Mutating a nanobody against a thioredoxin family protein

The target is a thioredoxin family protein from Actinomycetes, and the sequence used here may be one domain of it. The nanobody sits on a site where a helix lies beside beta strands, with loop residues at the edge.

Target sequence: MTRQRRQIILLTQADCALCDHAKRVLVRVAADHPLAVEEIGLDTPAGRDLAVRHGVLFAPGVLLDGTPFGYGRLSEKKLRKALTRHAPPRTHE

Starting nanobody: QVQLQESGGGLVQAGGSLRLSCAASGSDISRATMGWYRQAPGKQREFVAISLSFGGGAAGSVKGRFTISRDNAKNTVYLQMNSLEPEDTAVYYCNVFVRLQDYWGQGTQVTVSA

A model of the two together, with the target as the first chain:
């Protein structure tokens, strides 16, 4: 049975140890949960806009299915819990 | 517009190998997740494998037999399928998540005969 793959936007910057940590967390989680991750740099217009819109104060920022999940140090435990919970239906578009 | 073109499918005997390719155009996949899914007749589309842009990934029920890889210079993702079984018969679809959207290829048929 195919589970709906969850979508992560990872907002990053260069020379960012917490971004490297987040990537390691995402690698581990992706082994057990279908994830699509797009990395977007905070040095790009799109990345800056997303950070402002979602209140991301410093790298890395994480959006889960289009809504802010957190920023700074990514907790694997918190992420896995969010991925297993029932979420409100997502609208198309 | 992002477009995905799969190739490499075909007929193969059980125990054999195939390598699927998926070439992307219209966007750079170097920062995106690419994946492979499959759908057998009468079944729902099934997760096969994904590859994150920064390393790592996952494989479903095919773990150990199928390997996903990518070549960012060619904007292409591959699925190496080894030790094929008749149960692997399906249409295989390439997927990319980029520009905040999912894009899908039209699929390539893989048929594994006993």
């Amino acid at each position: 049975m195919t589970r709906q793959r969850r979508q992560i936007i990872l907002l990053t910057q260069a020379d960012c140890a917490l971004c490297d940590h987040a990537k390691r967390v995402l690698v581990r989680v992706a082994a057990d949960h279908p994830l699509a991750v797009e990395e977007i740099g905070l040095d790009t217009p799109a990345g800056r806009d997303l950070a402002v819109r979602h209140g991301v104060l410093f790298a890395p920022g994480v959006l889960l299915d289009g809504t802010p999940f957190g920023y700074g140090r990514l907790s694997e435990k918190k992420l896995r819990k969010a991925l297993t919970r029932h979420a409100p239906p997502r609208t198309h578009e | 517009q992002v477009q995905l073109q799969e190739s490499g499918g075909g007929l193969v005997q059980a125990g054999g190998s195939l390598r699927l390719s998926c070439a992307a155009s219209g966007s750079d996949i170097s920062r995106a997740t690419m994946g492979w899914y499959r759908q057998a007749p009468g079944k729902q589309r099934e997760f096969v494998a994904i590859s994150l842009s920064f390393g790592g990934g996952a494989a479903g029920s095919v773990k150990g037999r199928f390997t996903i890889s990518r070549d960012n210079a060619k904007n292409t993702v591959y699925l190496q399928m080894n030790s094929l079984e008749p149960e692997d018969t399906a249409v295989y679809y390439c997927n990319v998540f980029v520009r905040l959207q999912d894009y899908w290829g039209q699929g390539t048929q893989v048929t594994v005969s006993a």

All structures and outcomes here come from computer prediction, and none has been measured in the laboratory. Residues are numbered sequentially along each chain, without an antibody numbering scheme.

The target's helix offers K23, L26, V27, A30 and A31, its strands offer Q7, L10 and the stretch from L35 to I40, and a loop offers R5. Each round mutates the best design so far, called the template, and is compared with it. The template changes only when a variant comes out ahead.

Round 1 makes D102N in CDR3, and the calculation disfavors it. The binder's aspartate forms a salt bridge with target R5 and a hydrogen bond to target Q7. Asparagine manages only a hydrogen bond to R5, although binder T33 gains contact with target V37. Since the two side chains are nearly the same shape, the missing negative charge is the likely cost.

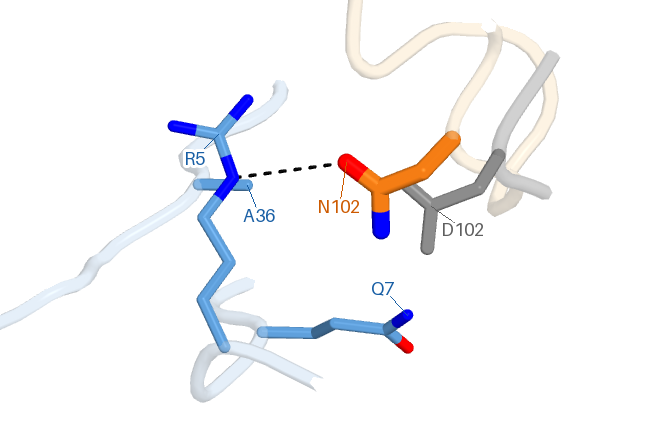
D102N beside target R5, Q7 and A36, with the old side chain in gray, the new one in orange and target residues in blue. In every panel, a dashed line is a polar contact in that particular model; the text counts only contacts that most of the models share.

Round 2 tries D102E, which comes out far behind in the prediction. The model no longer places the nanobody reliably, so there are no new contacts to compare with the aspartate's salt bridge. Glutamate keeps the charge but is one carbon longer, which suggests that reach matters here too.

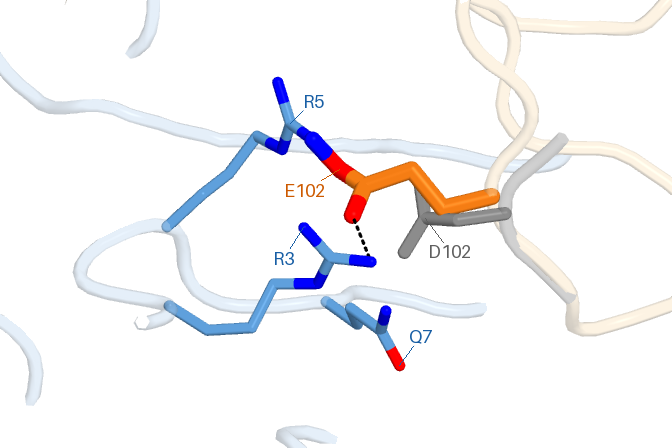
D102E with target R3, R5 and Q7.

Round 3 introduces F97N in CDR3, and the calculation favors it. Phenylalanine lies across target Q7, I9, A36, V37 and E38, whereas asparagine rests against just R5 and A36. Binder L100 loses its contacts with target I9 and E38, and D102 its hydrogen bond to Q7. In exchange, binder F47, L52 and F54 reach target A31, L26 and L10, respectively. A smaller residue may let the nanobody settle more closely on this hydrophobic surface. F97N enters the template.

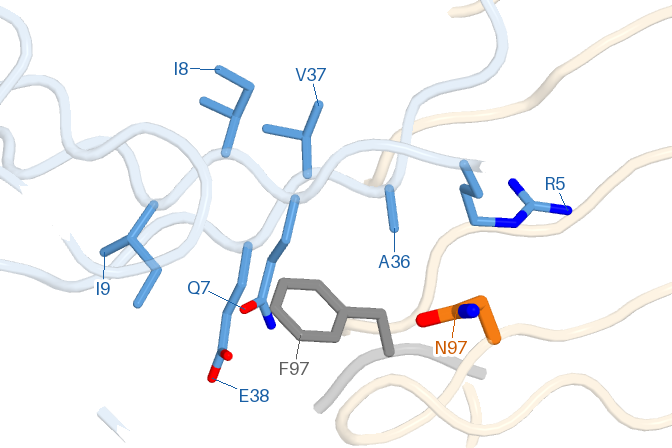
F97N among target R5, Q7, I9, A36, V37 and E38.

Round 4 combines A32G/V98L, in CDR1 and CDR3, and comes out ahead. Neither old residue has a lasting contact with the target. Now G32 grazes target V37, L98 grazes target E38, and the backbone of binder R99 picks up a hydrogen bond to E38. A small adjustment of the loops could be responsible, but the gain cannot be assigned to either mutation. Both are carried forward.

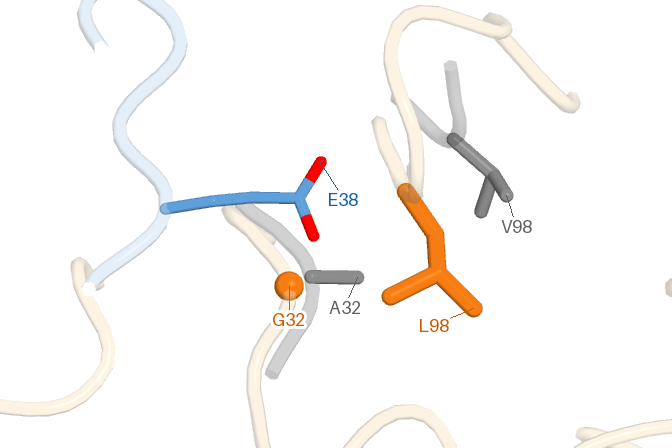
A32G/V98L with target E38.

Round 5 tests N95H in CDR3, which is disfavored. The asparagine hydrogen-bonds to target R5. Histidine keeps such a bond and also leans against R5, as binder N97 now does. The contacts do not explain the setback, and they show that touching more of the target need not improve a design.

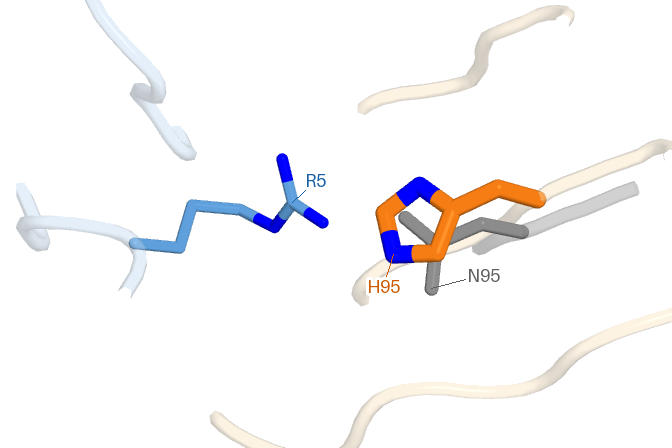
N95H next to target R5.

Round 6 makes N97Y, and the variant falls behind the template. Where asparagine contacts target A36, tyrosine spreads over Q7, A36, V37 and E38, much as phenylalanine did. Binder F47 and I50 shift from target A31 and A30 to P34, binder A58 meets A31, and F54 loses target L10. Both aromatic residues fare worse than asparagine here, plausibly because a ring alters how the rest of the nanobody sits.

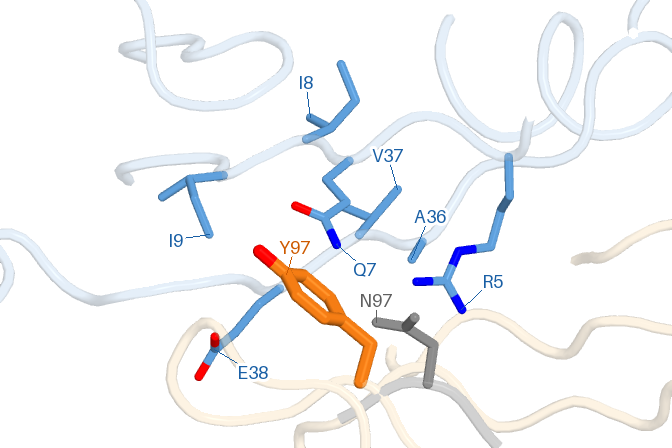
N97Y among target R5, Q7, I9, A36, V37 and E38.

Round 7 turns to CDR2 with F54Y, which the calculation strongly disfavors. Phenylalanine nestles between helix and strands, against target L10, K23, L26, V27 and V37. Tyrosine retains only K23 and V27, and binder L52 loses target A30. The added hydroxyl probably keeps the ring out of this hydrophobic groove, since a polar group is costly to bury without a partner.

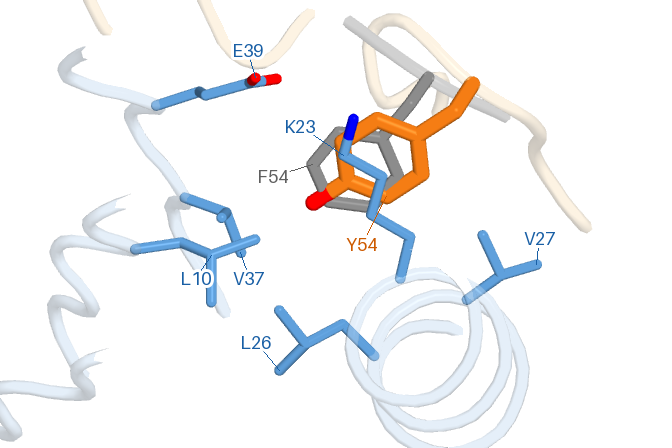
F54Y with target L10, K23, L26, V27 and V37.

Round 8 applies L52G/F54A and comes out far behind. In the template, binder L52 covers target L26, V27, A30 and V37, right beside F54. With both side chains cut back, the model finds no dependable arrangement of the complex. The loss of so much hydrophobic surface is the likely cause, though the share of each mutation is unknown.

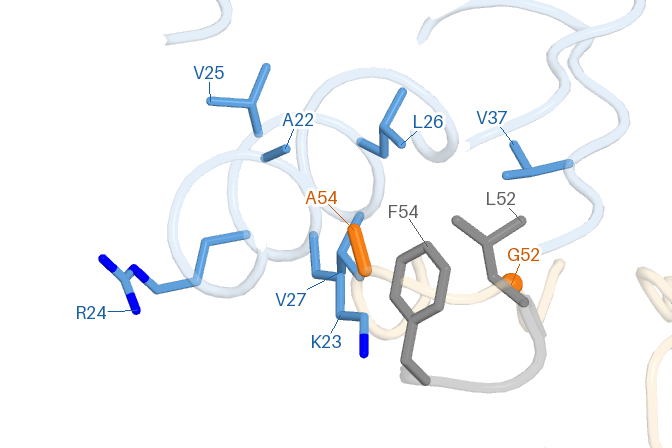
L52G/F54A laid onto the earlier design's pose, with target residues including K23, L26, V27 and V37.

In round 9 the mutation is N97E, and it is disfavored. Glutamate keeps the contact with target A36 and adds salt bridges to R5 and R90 and a hydrogen bond to Q7. Meanwhile, the backbone of binder R99 loses its bond to target E38. The new pairings may not repay that loss and the cost of stripping water from a charge. Of the residues tried at position 97, small, neutral asparagine does best.

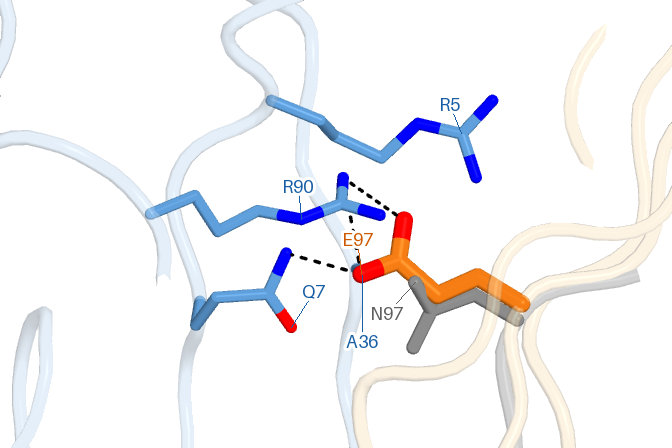
N97E with target R5, Q7, A36 and R90.

Round 10 brings in L52P/F54M, disfavored by a wide margin. The old pair fills the groove around target L26, V27 and V37, while the variant cannot be placed with any certainty. Both replacements are nonpolar, so hydrophobic character alone seems insufficient. Proline may distort the backbone, and flexible methionine may be a poor substitute for a flat ring, but this round does not separate the two.

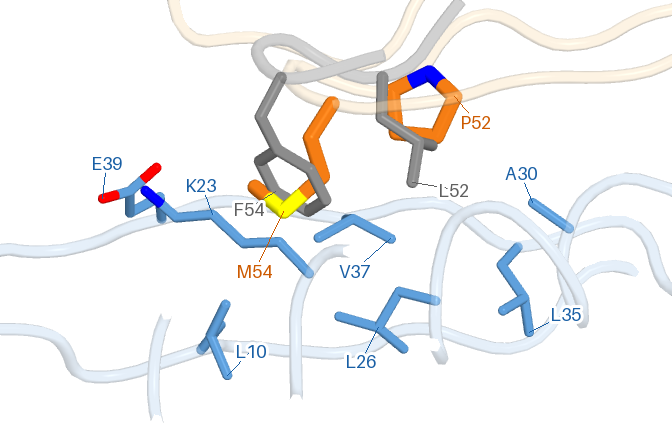
L52P/F54M with target L10, K23, L26, A30 and V37.

Round 11 tries T33F/S53D, in CDR1 and CDR2, and lands far behind in the prediction. Binder T33 sits against target A36 and hydrogen-bonds to the backbone of V37, while S53 only brushes target E39. The variant yields no trustworthy complex. Phenylalanine lacks the threonine hydroxyl, and aspartate would put a negative charge near E39, so either or both could be at fault.

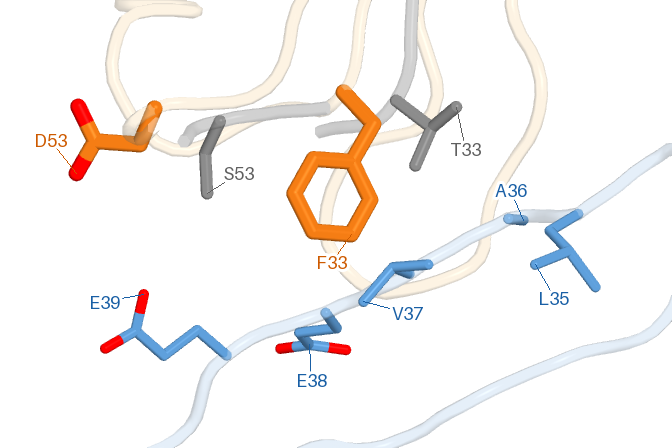
T33F/S53D with the target strand from L35 to E39.

Round 12 makes A58L in CDR2 and comes out about level, so the template keeps alanine. Either side chain makes only glancing contact with target A31. The extra hydrophobic bulk apparently finds nothing to fill.

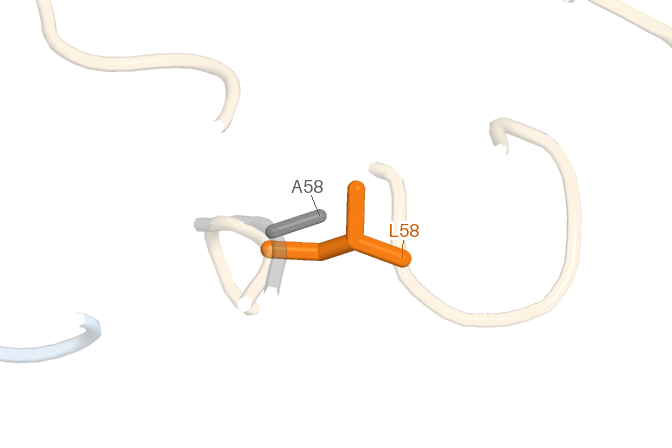
A58L, with no target residue close enough to be drawn.

Round 13 combines G55N/D102G, which the calculation strongly disfavors. Binder position 55 gives up a faint contact with target V27, and position 102 loses its salt bridge to R5. Binder Y37 also loses its hydrogen bond to R5, and F54 slips away from target L10 and L26. The result fits the earlier evidence for aspartate at 102, though G55N may contribute.

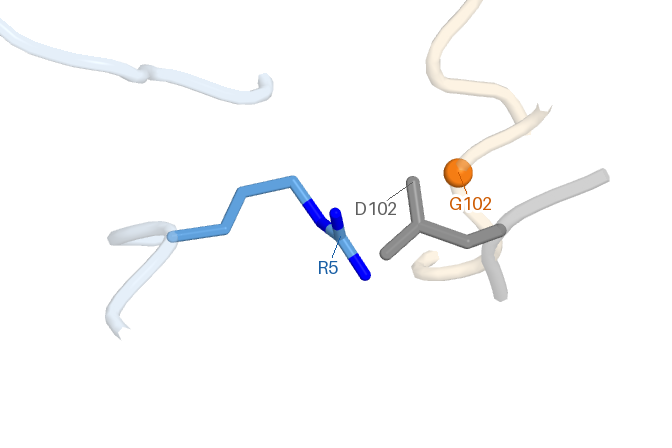
D102G beside target R5.

Round 14 introduces G57N in CDR2, and it comes out ahead in the prediction. Glycine has no persistent contact here, but asparagine hydrogen-bonds to the backbone of target V27 and rests on A31. Binder R31 also gains a hydrogen bond to the backbone of target E39. A short polar side chain seems well suited to this spot, adding a hold on the helix beside the hydrophobic contacts. G57N joins the template.

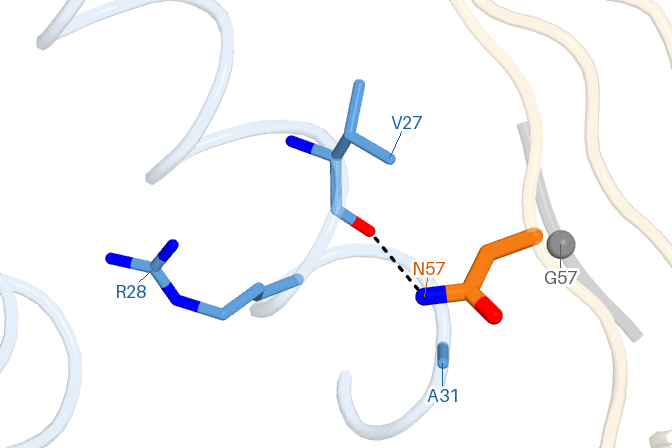
G57N with target V27, R28 and A31.

Round 15 tests G32D/D102M, and the pair is disfavored. Binder position 32 has no stable contact before or after. At 102, the salt bridge with target R5 gives way to a methionine that merely skims R3 and R5. Losing the charge pair is again the likelier explanation, although an effect of G32D on its loop cannot be excluded.

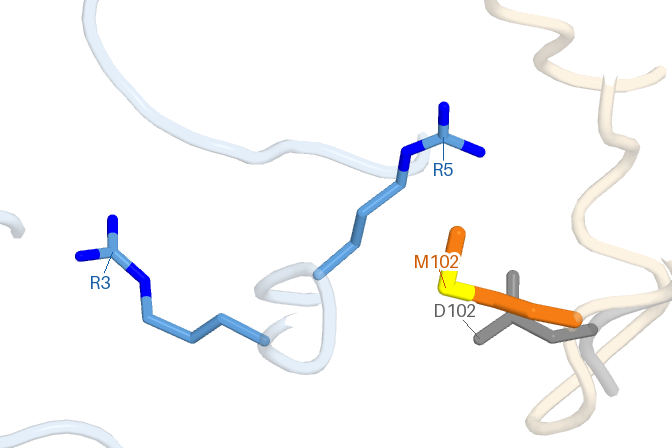
D102M with target R3 and R5.

Round 16 makes R99Y in CDR3, which roughly ties with the template and is not kept. Arginine and tyrosine each just reach target E38. The hydrogen bond seen earlier at this position used the binder's backbone, consistent with the side chain mattering little.

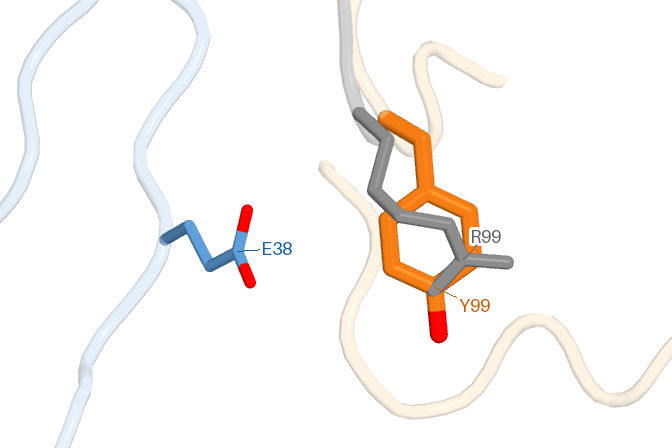
R99Y near target E38.

Round 17 tries R31S in CDR1, and the prediction is essentially unchanged. The arginine's hydrogen bond to the backbone of target E39 disappears, leaving serine in light contact with V37. That bond appears to be worth little, but with no gain the template retains R31.

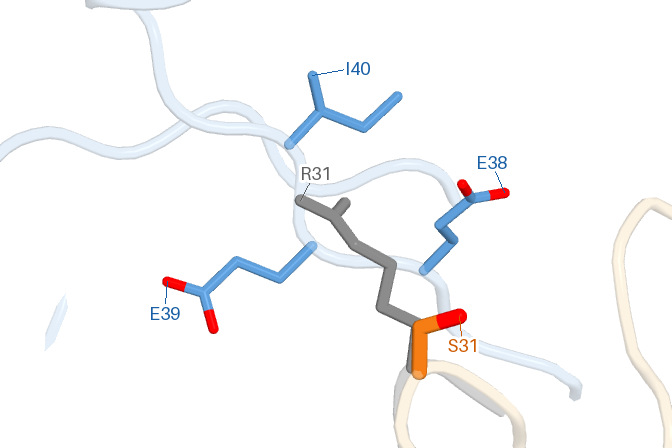
R31S with target E38, E39 and I40.

Round 18 makes R31G, which the calculation neither favors nor disfavors. Glycine also gives up the bond to target E39 and only grazes V37 and E38. R31 stays, though its side chain looks dispensable.

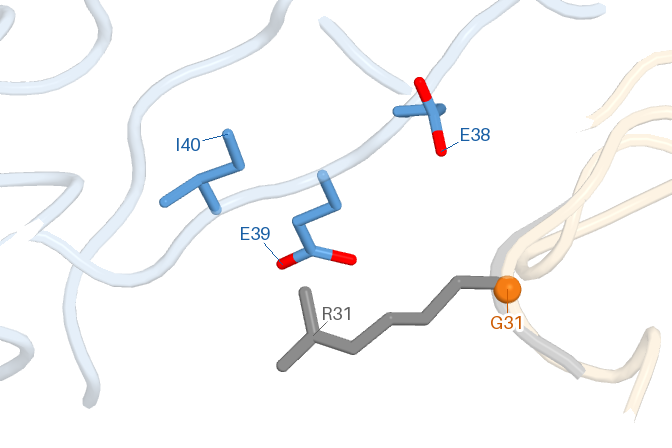
R31G with target E38, E39 and I40.

Round 19 makes T33G, and the variant comes out far behind. Glycine keeps neither the threonine's contact with target A36 nor its hydrogen bond to the V37 backbone, and binder L52 loses target A30. This single mutation shows that T33 matters in its own right, probably because its compact side chain offers both a hydroxyl and a nonpolar surface to the strand.

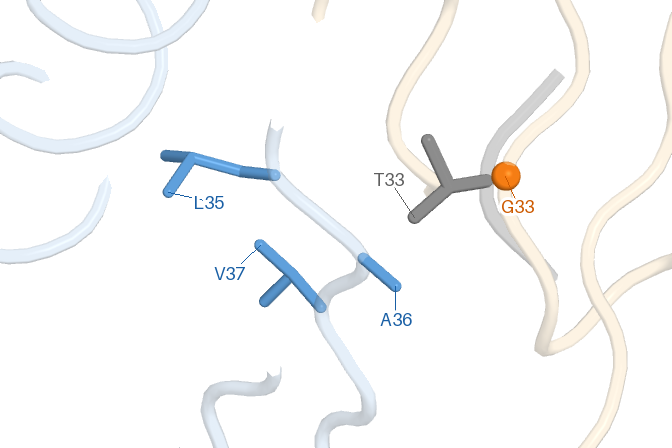
T33G with target L35, A36 and V37.

The best design is the template from round 14, carrying A32G/G57N/F97N/V98L. It comes out far ahead of the starting nanobody in the prediction, and its interface is modelled with confidence.

Final nanobody: QVQLQESGGGLVQAGGSLRLSCAASGSDISRGTMGWYRQAPGKQREFVAISLSFGGNAAGSVKGRFTISRDNAKNTVYLQMNSLEPEDTAVYYCNVNLRLQDYWGQGTQVTVSA

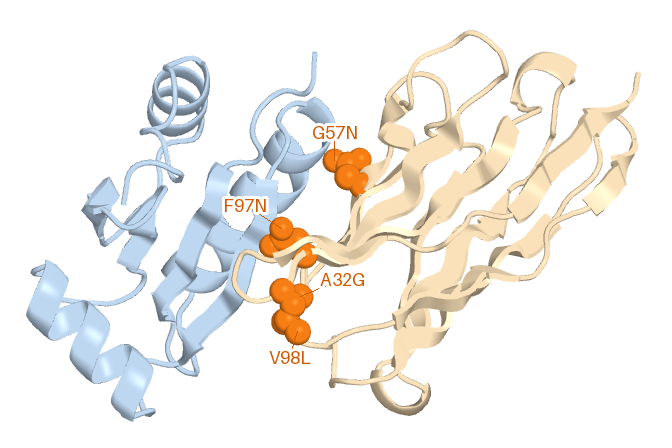
The whole final complex, with the target in pale blue, the binder in pale orange and the side chains that differ from the start as orange spheres.

Against this target, the predictions favor a binder with three anchors. Binder L52 and F54 supply a branched hydrophobic side chain and a plain aromatic ring to the groove lined by target L10, L26, V27, A30 and V37. Binder T33 supplies a small hydrogen-bonding side chain to the strand at target A36 and V37. Binder D102 supplies a short acid to target R5, supported by N95, where asparagine is preferred to histidine.

Around these anchors, the calculation favors asparagine at binder position 57 to reach the helix backbone, small and neutral asparagine at 97, and G32 with L98 as a pair. Positions 31, 58 and 99 tolerate the replacements tried, without benefit. The predictions argue against adding a hydroxyl to F54, trimming or reshaping the L52 and F54 pair, removing the T33 side chain, lengthening or neutralizing D102, and placing a ring or a glutamate at 97, even when that adds contacts.